# Side-chain edits to a minibinder for a PRC-barrel domain protein

The target is a PRC-barrel domain-containing protein from Ktedonobacterales, and the sequence here may cover just one domain of it. Its binding site combines short helical and strand segments with a loop rich in proline and other nonpolar residues.

Target sequence: METTSSRKWSELLGLPVYVPKLGKSLGTVVDFFFKEGSNSIYALRVHTRVNGDFALPVRGIKAIEVDRVTIDNENMLIKALPPLPQSQDLIGMPVVSEKDEALGEVSEISIALYPLNAMRLNALGISTNGHKARGISADSILSFTNEKVVVENHIARKLK

Starting minibinder, 78 residues: SYNGKVTLPEFIKHMYELFAEMDEKQFDLFIQVMKLSGNGKTKSEEFKKVFKELYKELDEKFGKEKTEPMKIWKNSIQ

Predicted starting complex, target first:
């Protein structure tokens, strides 16, 4: 049953990448790669104990369950990592208005998982000075600069 | 980059942009190319055959502008 199509990044982080035919995990999810603008997620980053990190193209994922990511075979893990931004480039990033007004920092990421071949950033949680994180749609982001997330002015008004 | 070279990461980034529209055969060929590349077999006859088939499939589907980075990358590693 796929009634919930999004997932917090914190709930994907650390999941084993499981191959049913082998009856074992090959590694764990440690990040993802995405394209700014479209906010499409192209691959998960998978850490393996002996061979380090691999890219798992989302096209090669069979299922994402509450407790694991399932792939059909180990060949879906690709050694070469794409030169794309990751969650580590978002978490803690300052969030500003179009007028460069400070609005907080990224503290959470929500991912739209389905359909798996169109996985994308769904929302960012923005933490502000002692207040609960407020969610904004990833579609309201105007740009990701080197060190800042810039959001639309009408969204900035709601975060103040 | 188009300075006469495409690095492996740049090739991979480009290929990821096509994944949603690949059929099963095309994706399987890509995975085979990557496995051979990761095993250091890029000069083998097996790699050349699989890459040629992948290139043909993607060129026919997406056209030369989308496949040019593949050609540049292959030439840089042969």
């Amino acid at each position: 049953m796929e009634t919930t199509s999004s997932r917090k990044w914190s709930e994907l982080l650390g999941l084993p990448v499981y191959v049913p035919k082998l009856g074992k995990s090959l590694g764990t999810v440690v990040d993802f790669f995405f394209k700014e603008g479209s906010n499409s997620i192209y691959a998960l980053r998978v850490h393996t104990r002996v061979n380090g990190d691999f890219a798992l193209p989302v096209r090669g994922i069979k299922a994402i369950e509450v407790d694991r990511v399932t792939i059909d075979n180990e060949n879906m893990l690709i050694k070469a990592l794409p030169p794309l931004p990751q969650s580590q480039d978002l978490i803690g990033m300052p969030v500003v208005s179009e007028k460069d007004e400070a609005l907080g920092e990224v503290s959470e990421i929500s991912i739209a998982l389905y359909p798996l071949n169109a996985m994308r950033l769904n929302a960012l949680g923005i933490s502000t000075n002692g207040h609960k994180a407020r969610g904004i749609s990833a579609d309201s982001i105007l740009s990701f600069t080197n060190e800042k997330v810039v959001v639309e002015n009408h969204i900035a008004r709601k975060l103040k | 980059s188009y300075n006469g070279k495409v690095t492996l990461p740049e090739f991979i980034k480009h290929m990821y942009e096509l994944f949603a529209e690949m059929d099963e055969k095309q994706f399987d060929l890509f995975i085979q190319v990557m496995k051979l590349s990761g095993n250091g077999k890029t000069k083998s006859e097996e790699f050349k055959k699989v890459f040629k088939e992948l290139y043909k499939e993607l060129d026919e589907k997406f056209g030369k502008e989308k496949t040019e980075p593949m050609k540049i990358w292959k030439n840089s590693i042969q």

In the starting design, binder helix 1 lies against the target's Tyr42, Pro57 and the loop from Ala80 to Leu84, while helix 2 covers the target's Arg59, Gly60, Asn75, Met76 and Ile78. All structures and binding changes here come from computer prediction, with nothing measured at the bench. Each variant is made from, and compared with, the best design so far, called the template.

## K13W

Under K13W, the interface is predicted to become neither stronger nor weaker. Binder Lys13, in helix 1, rests on target Pro83 and Leu84. Tryptophan keeps both and also reaches target Lys35 and Tyr42, but binder Glu17 loses its contacts with those two, including a salt bridge to the lysine. Gains and losses may cancel, and the template keeps Lys13.

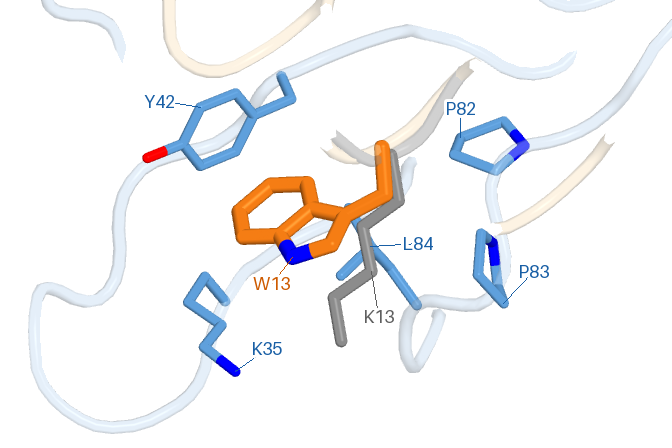
K13W beside target Lys35, Tyr42, Pro83 and Leu84, with the old side chain gray, the new one orange and target residues blue. In every panel, a dashed line is a polar contact in that particular model; the discussion ignores those that don't recur across predictions.

## Y16F

The bottom line on Y16F is greatly improved predicted binding. Binder Tyr16, in helix 1, sits among target Tyr42, Ala43, Pro57 and Pro82. Phenylalanine keeps these neighbours and adds target Ala55. The patch is largely nonpolar, so removing the hydroxyl probably spares the cost of burying a polar group. Y16F enters the template.

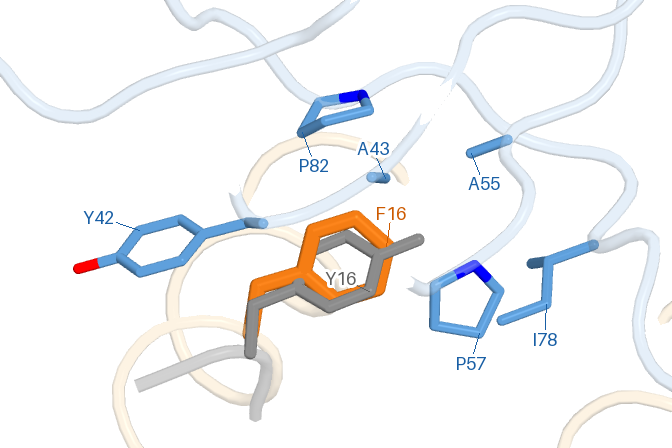
Y16F among target Tyr42, Ala43, Ala55, Pro57, Ile78 and Pro82.

## V6I

Taken alone, the V6I variant is expected to bind less tightly than the template. Position 6 lies in a binder loop, where neither valine nor the larger isoleucine keeps a steady hold on the target. The contacts do not explain the loss, and Val6 stays.

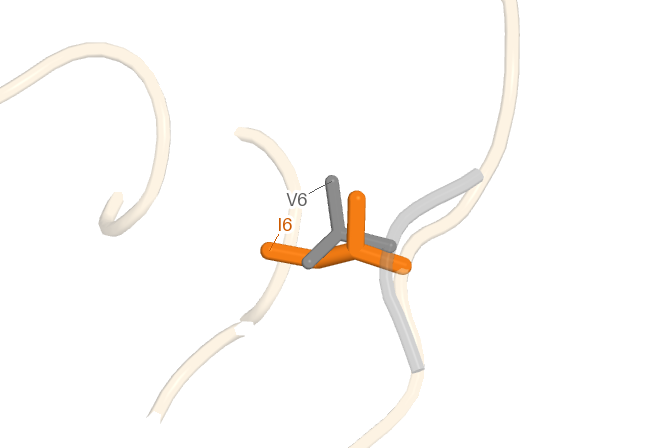
V6I, with no target residue near enough to be drawn.

## P9K

With P9K, the modelled interface becomes much weaker. Binder Pro9, early in helix 1, only grazes target Leu81, Pro82 and Pro83, whereas lysine settles against Pro83. Proline restricts the backbone and often suits a helix's first turn, so its shape may matter more than the added contact. The edit is dropped.

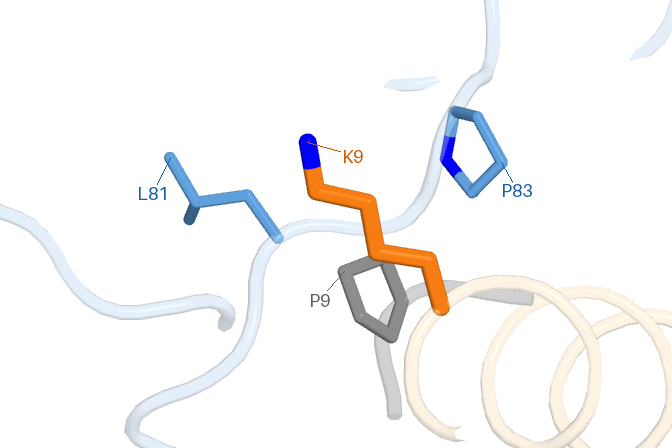
P9K near target Leu81 and Pro83.

## G38E

For G38E, the verdict is improved predicted binding. Binder Gly38, in helix 2, has no lasting target contact. Glutamate lies against target Lys79 and hydrogen-bonds to its backbone, while binder Lys35 gains hydrogen bonds to the backbone of target Asn75 and Leu77. A polar side chain seems to help fasten the helix to this loop's exposed backbone. G38E joins Y16F in the template.

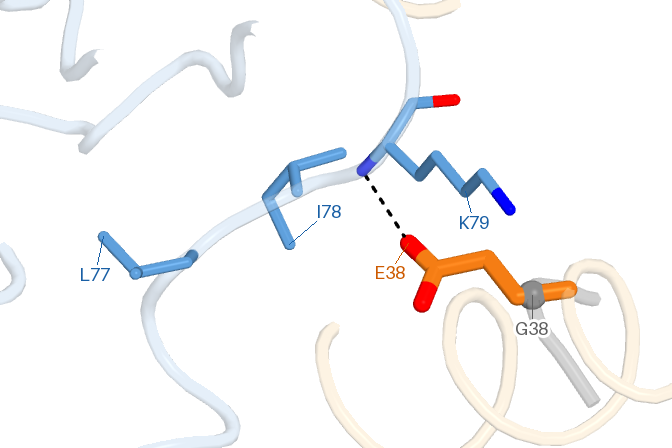
G38E beside target Leu77, Ile78 and Lys79.

## E38D

On its own, E38D is predicted to loosen binding relative to the template. Aspartate keeps the charge, the contact with target Lys79 and the hydrogen bond to its backbone, but is one methylene shorter. Binder Lys35 loses its bond to the backbone of target Asn75, which may contribute to the decline. Glu38 stays.

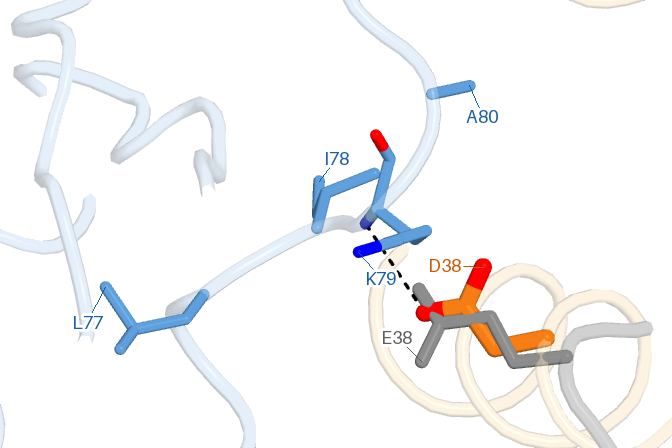
E38D with target Leu77, Ile78, Lys79 and Ala80.

## L8S

Under L8S, the interface is expected to weaken. Binder Leu8, in helix 1, leans on target Ala80, a contact the small, polar serine cannot maintain. Other contacts shift too, with binder Ile31 leaving target Met76, so leucine may also help position the helices. The template retains Leu8.

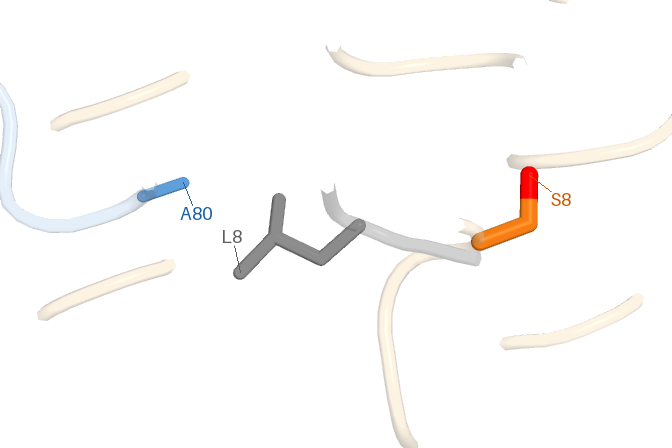
L8S next to target Ala80.

## E38I

The bottom line on E38I is far poorer predicted binding. Isoleucine's side chain cannot make the hydrogen bond that binder Glu38 offers the backbone of target Lys79. The binder adopts a different pose, with Ile38 against target Trp9, suggesting that a branched, nonpolar group fits the original site badly. The edit is set aside.

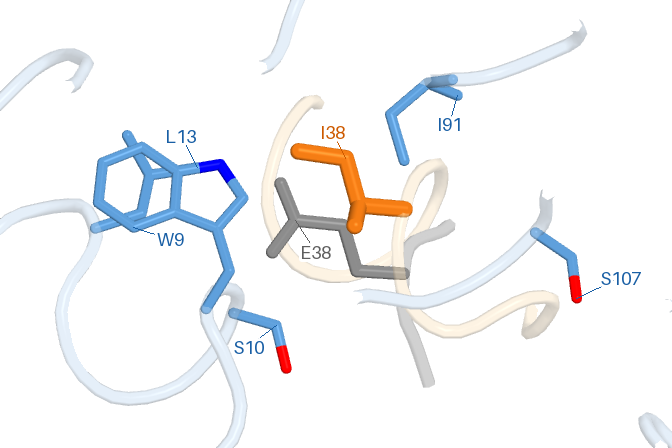
E38I with the old binder laid onto the new pose, near target Trp9, Ser10, Leu13, Ile91 and Ser107.

## E38Y

Taken alone, the E38Y variant is predicted to bind far less tightly than the template. The binder cannot be placed reliably, so there are no new contacts to interpret. An aromatic ring may be too bulky for the spot where glutamate meets target Lys79. Glu38 again remains.

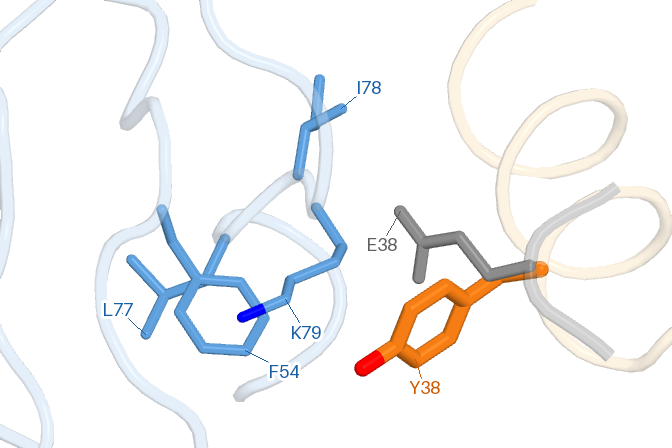
E38Y with target Phe54, Leu77, Ile78 and Lys79.

## P9V

With P9V, the computed interface becomes weaker. Like lysine, valine at binder position 9 makes firmer contact with target Pro83 than proline does, and here binder Lys35 loses its bond to the backbone of target Asn75. Two unlike replacements both do worse, which supports a structural role for Pro9, and it is kept.

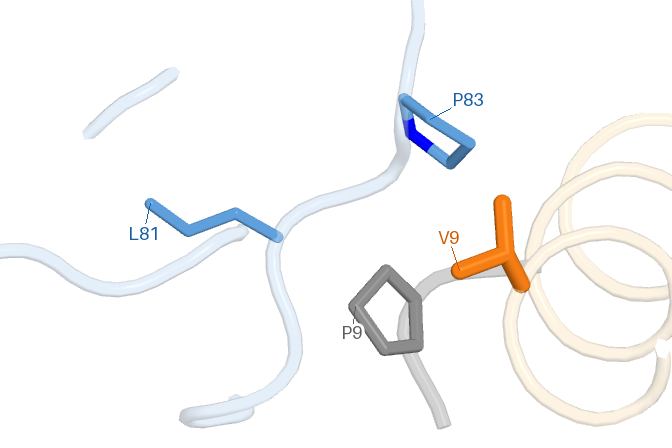
P9V near target Leu81 and Pro83.

## F19S

For F19S, the result is improved predicted binding. Binder Phe19, in helix 1, presses on target Pro57 and Arg59, which serine hardly reaches. The helix's contacts rearrange: binder Phe16, Glu17 and Ala20 gain packing against target Ile78, Lys35 and Tyr42, respectively, while binder Leu8 leaves target Ala80 and Phe16 leaves Tyr42. Removing the ring may let the helix settle better.

Binder Lys35 also loses its bond to the backbone of target Asn75, so that loss need not mean a poorer design. F19S is carried forward with Y16F and G38E.

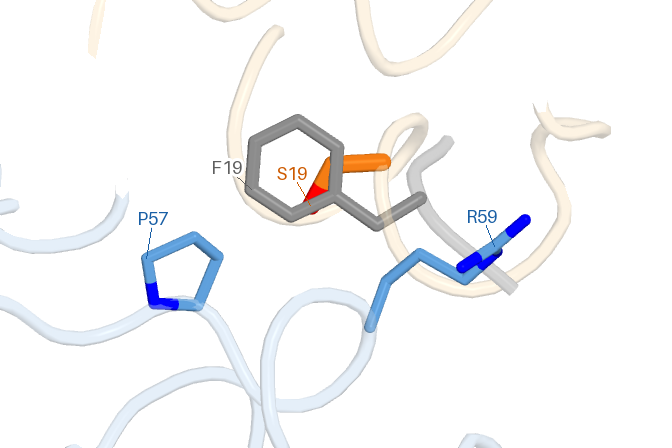
F19S beside target Pro57 and Arg59.

## E38N

By itself, the E38N variant is expected to bind about as tightly as the template. Asparagine still lies against target Lys79 but lacks glutamate's charge and its hydrogen bond to the backbone. In this template neither seems essential, and a modestly sized polar group may suffice. With no gain, Glu38 stays.

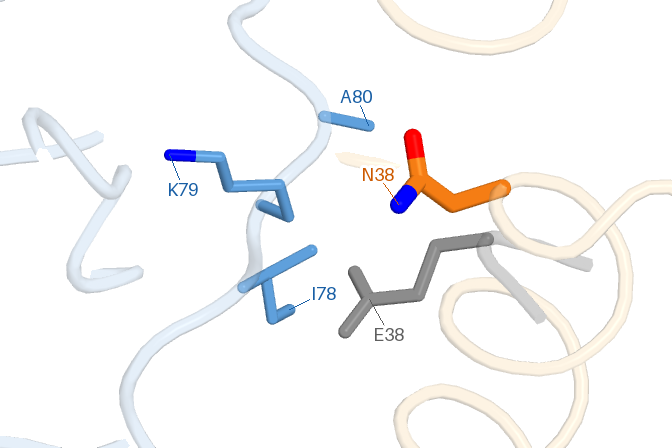
E38N with target Ile78, Lys79 and Ala80.

## A20K

Under A20K, the predicted interface stays about as strong. Binder Ala20, in helix 1, touches target Tyr42 and hydrogen-bonds through its own backbone to target Asn117. Lysine lies along the target's Tyr42, Asn117 and Ala118 and bonds to the backbone of its Ile41 and Met119. The cost of immobilising a long, charged side chain may offset these additions. Ala20 is retained.

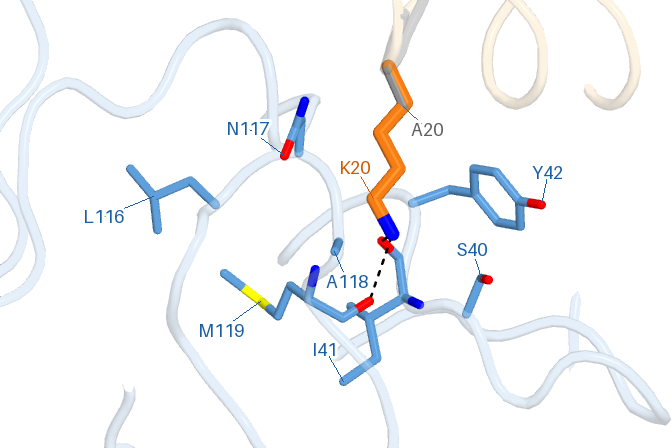
A20K among target Ile41, Tyr42, Asn117, Ala118 and Met119.

## E38D on the Ser19 template

The bottom line on E38D this time is essentially unaffected predicted binding. Aspartate keeps glutamate's contacts with target Lys79, touches target Ile78 and bonds to the backbone of target Ala80, while binder Ile31 loses its hold on Ile78. The same edit did worse alongside binder Phe19, so its effect appears to depend on the rest of the interface. The template is unchanged.

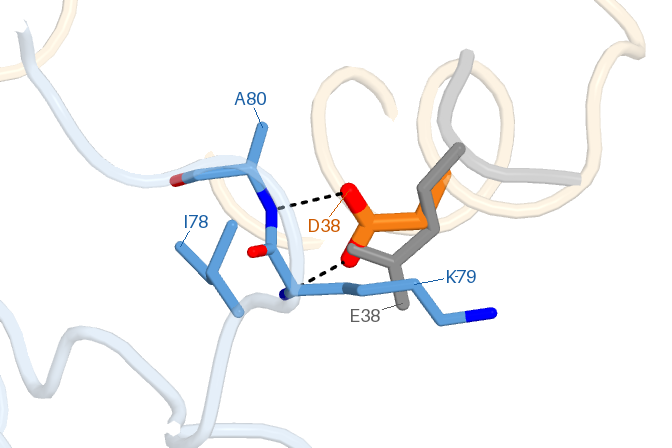
E38D with target Ile78, Lys79 and Ala80.

## K13A

Taken alone, the K13A variant is predicted to match the template. Alanine still touches target Pro83 and Leu84, and binder Pro9 gains contact with Pro83. Since both tryptophan and alanine are tolerated, the useful part of binder residue 13 probably lies close to its backbone. Lys13 stays.

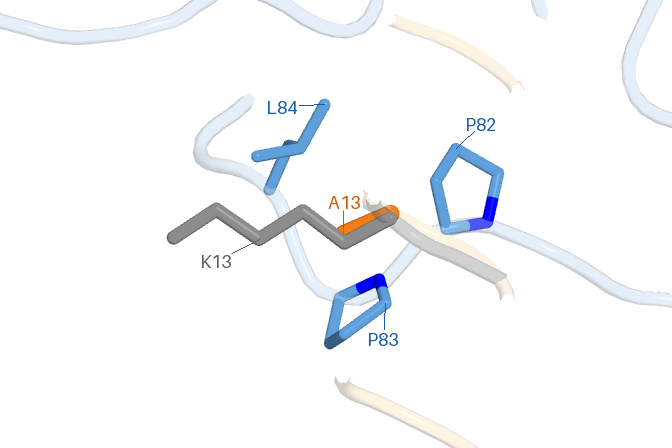
K13A beside target Pro82, Pro83 and Leu84.

## F27D

With F27D, the interface is predicted to become far weaker. Binder Phe27, in helix 2, spreads across target Pro57, Arg59, Gly60 and Met76, whereas the aspartate variant has no trustworthy placement. A small, charged group probably cannot replace the ring's broad nonpolar surface, even with an arginine nearby. The edit is rejected.

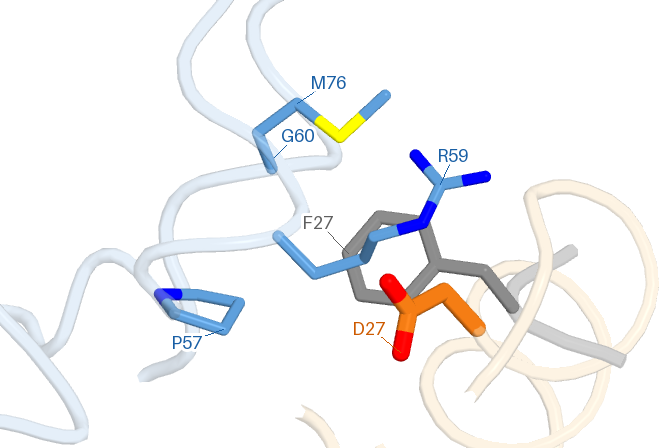
F27D laid onto the earlier design's pose, with target Pro57, Arg59, Gly60 and Met76.

## S19Y

For S19Y, the verdict is much poorer predicted binding. Where binder Ser19 scarcely meets the target, tyrosine contacts its Tyr42, Pro57, Val58 and Arg59 and hydrogen-bonds to the backbone of Tyr42 and Val58. However, binder Ala20 loses target Tyr42 and Asn117, and binder Glu17 loses its packing against target Lys35. Much of the rearrangement seen with F19S is reversed, suggesting that a ring here holds helix 1 in a less favorable position. Ser19 stays.

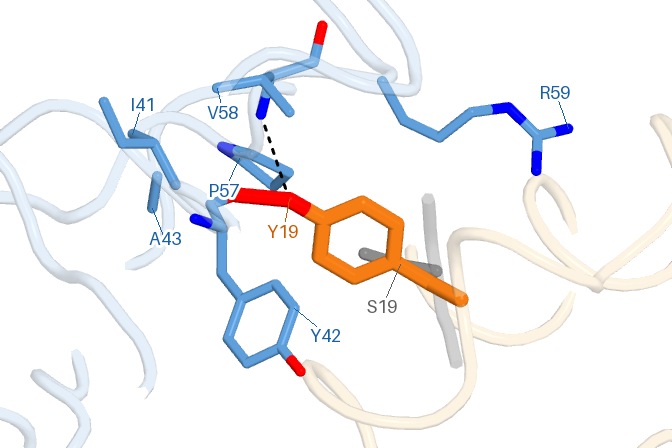
S19Y among target Tyr42, Pro57, Val58 and Arg59.

## F27Y

On its own, the F27Y variant is expected to bind about as well as the template. Tyrosine covers the same target residues as binder Phe27 and adds a hydrogen bond to the backbone of target Gly60. The ring seems to be what matters, with the new bond perhaps only repaying the hydroxyl's lost contact with water. Phe27 is kept.

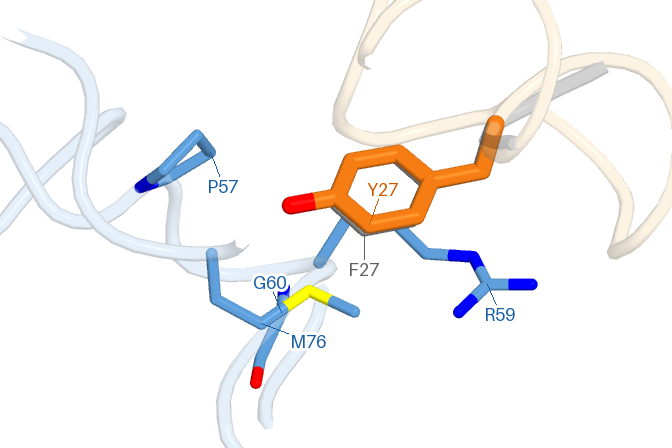
F27Y with target Pro57, Arg59, Gly60 and Met76.

## Y16F+F19S+G38E

The best design overall is Y16F+F19S+G38E. It is predicted to bind far better than the starting design, and its interface is modelled with confidence.

Final sequence: SYNGKVTLPEFIKHMFELSAEMDEKQFDLFIQVMKLSENGKTKSEEFKKVFKELYKELDEKFGKEKTEPMKIWKNSIQ

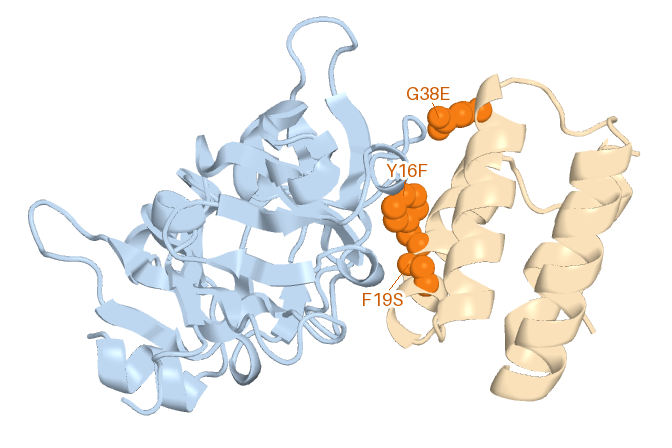
The whole final complex, with the target pale blue, the binder pale orange and the side chains that differ from the start as orange spheres.

## What this target wants from a binder

The predictions favor an aromatic core at the interface. Binder position 16 prefers phenylalanine to tyrosine against target Ala43, Ala55, Pro57, Ile78 and Pro82. Position 27 accepts either ring over target Pro57, Arg59, Gly60 and Met76, but not aspartate. Binder Ile12, Phe30, Ile31 and Met34 extend this nonpolar face, and Glu17 forms a salt bridge with target Lys35, although no variant tests these positions.

Around that core, the predictions favor a small residue such as serine at binder position 19 and a polar one at 38, facing target Lys79. Glutamate serves there, as do asparagine and aspartate once Ser19 is present. Binder positions 13 and 20 tolerate the replacements tried, while Val6, Leu8 and Pro9 are best kept despite having little direct contact. The predictions argue against aromatic rings at 19, isoleucine or tyrosine at 38, and choosing a side chain for its added contacts without checking what its neighbours lose.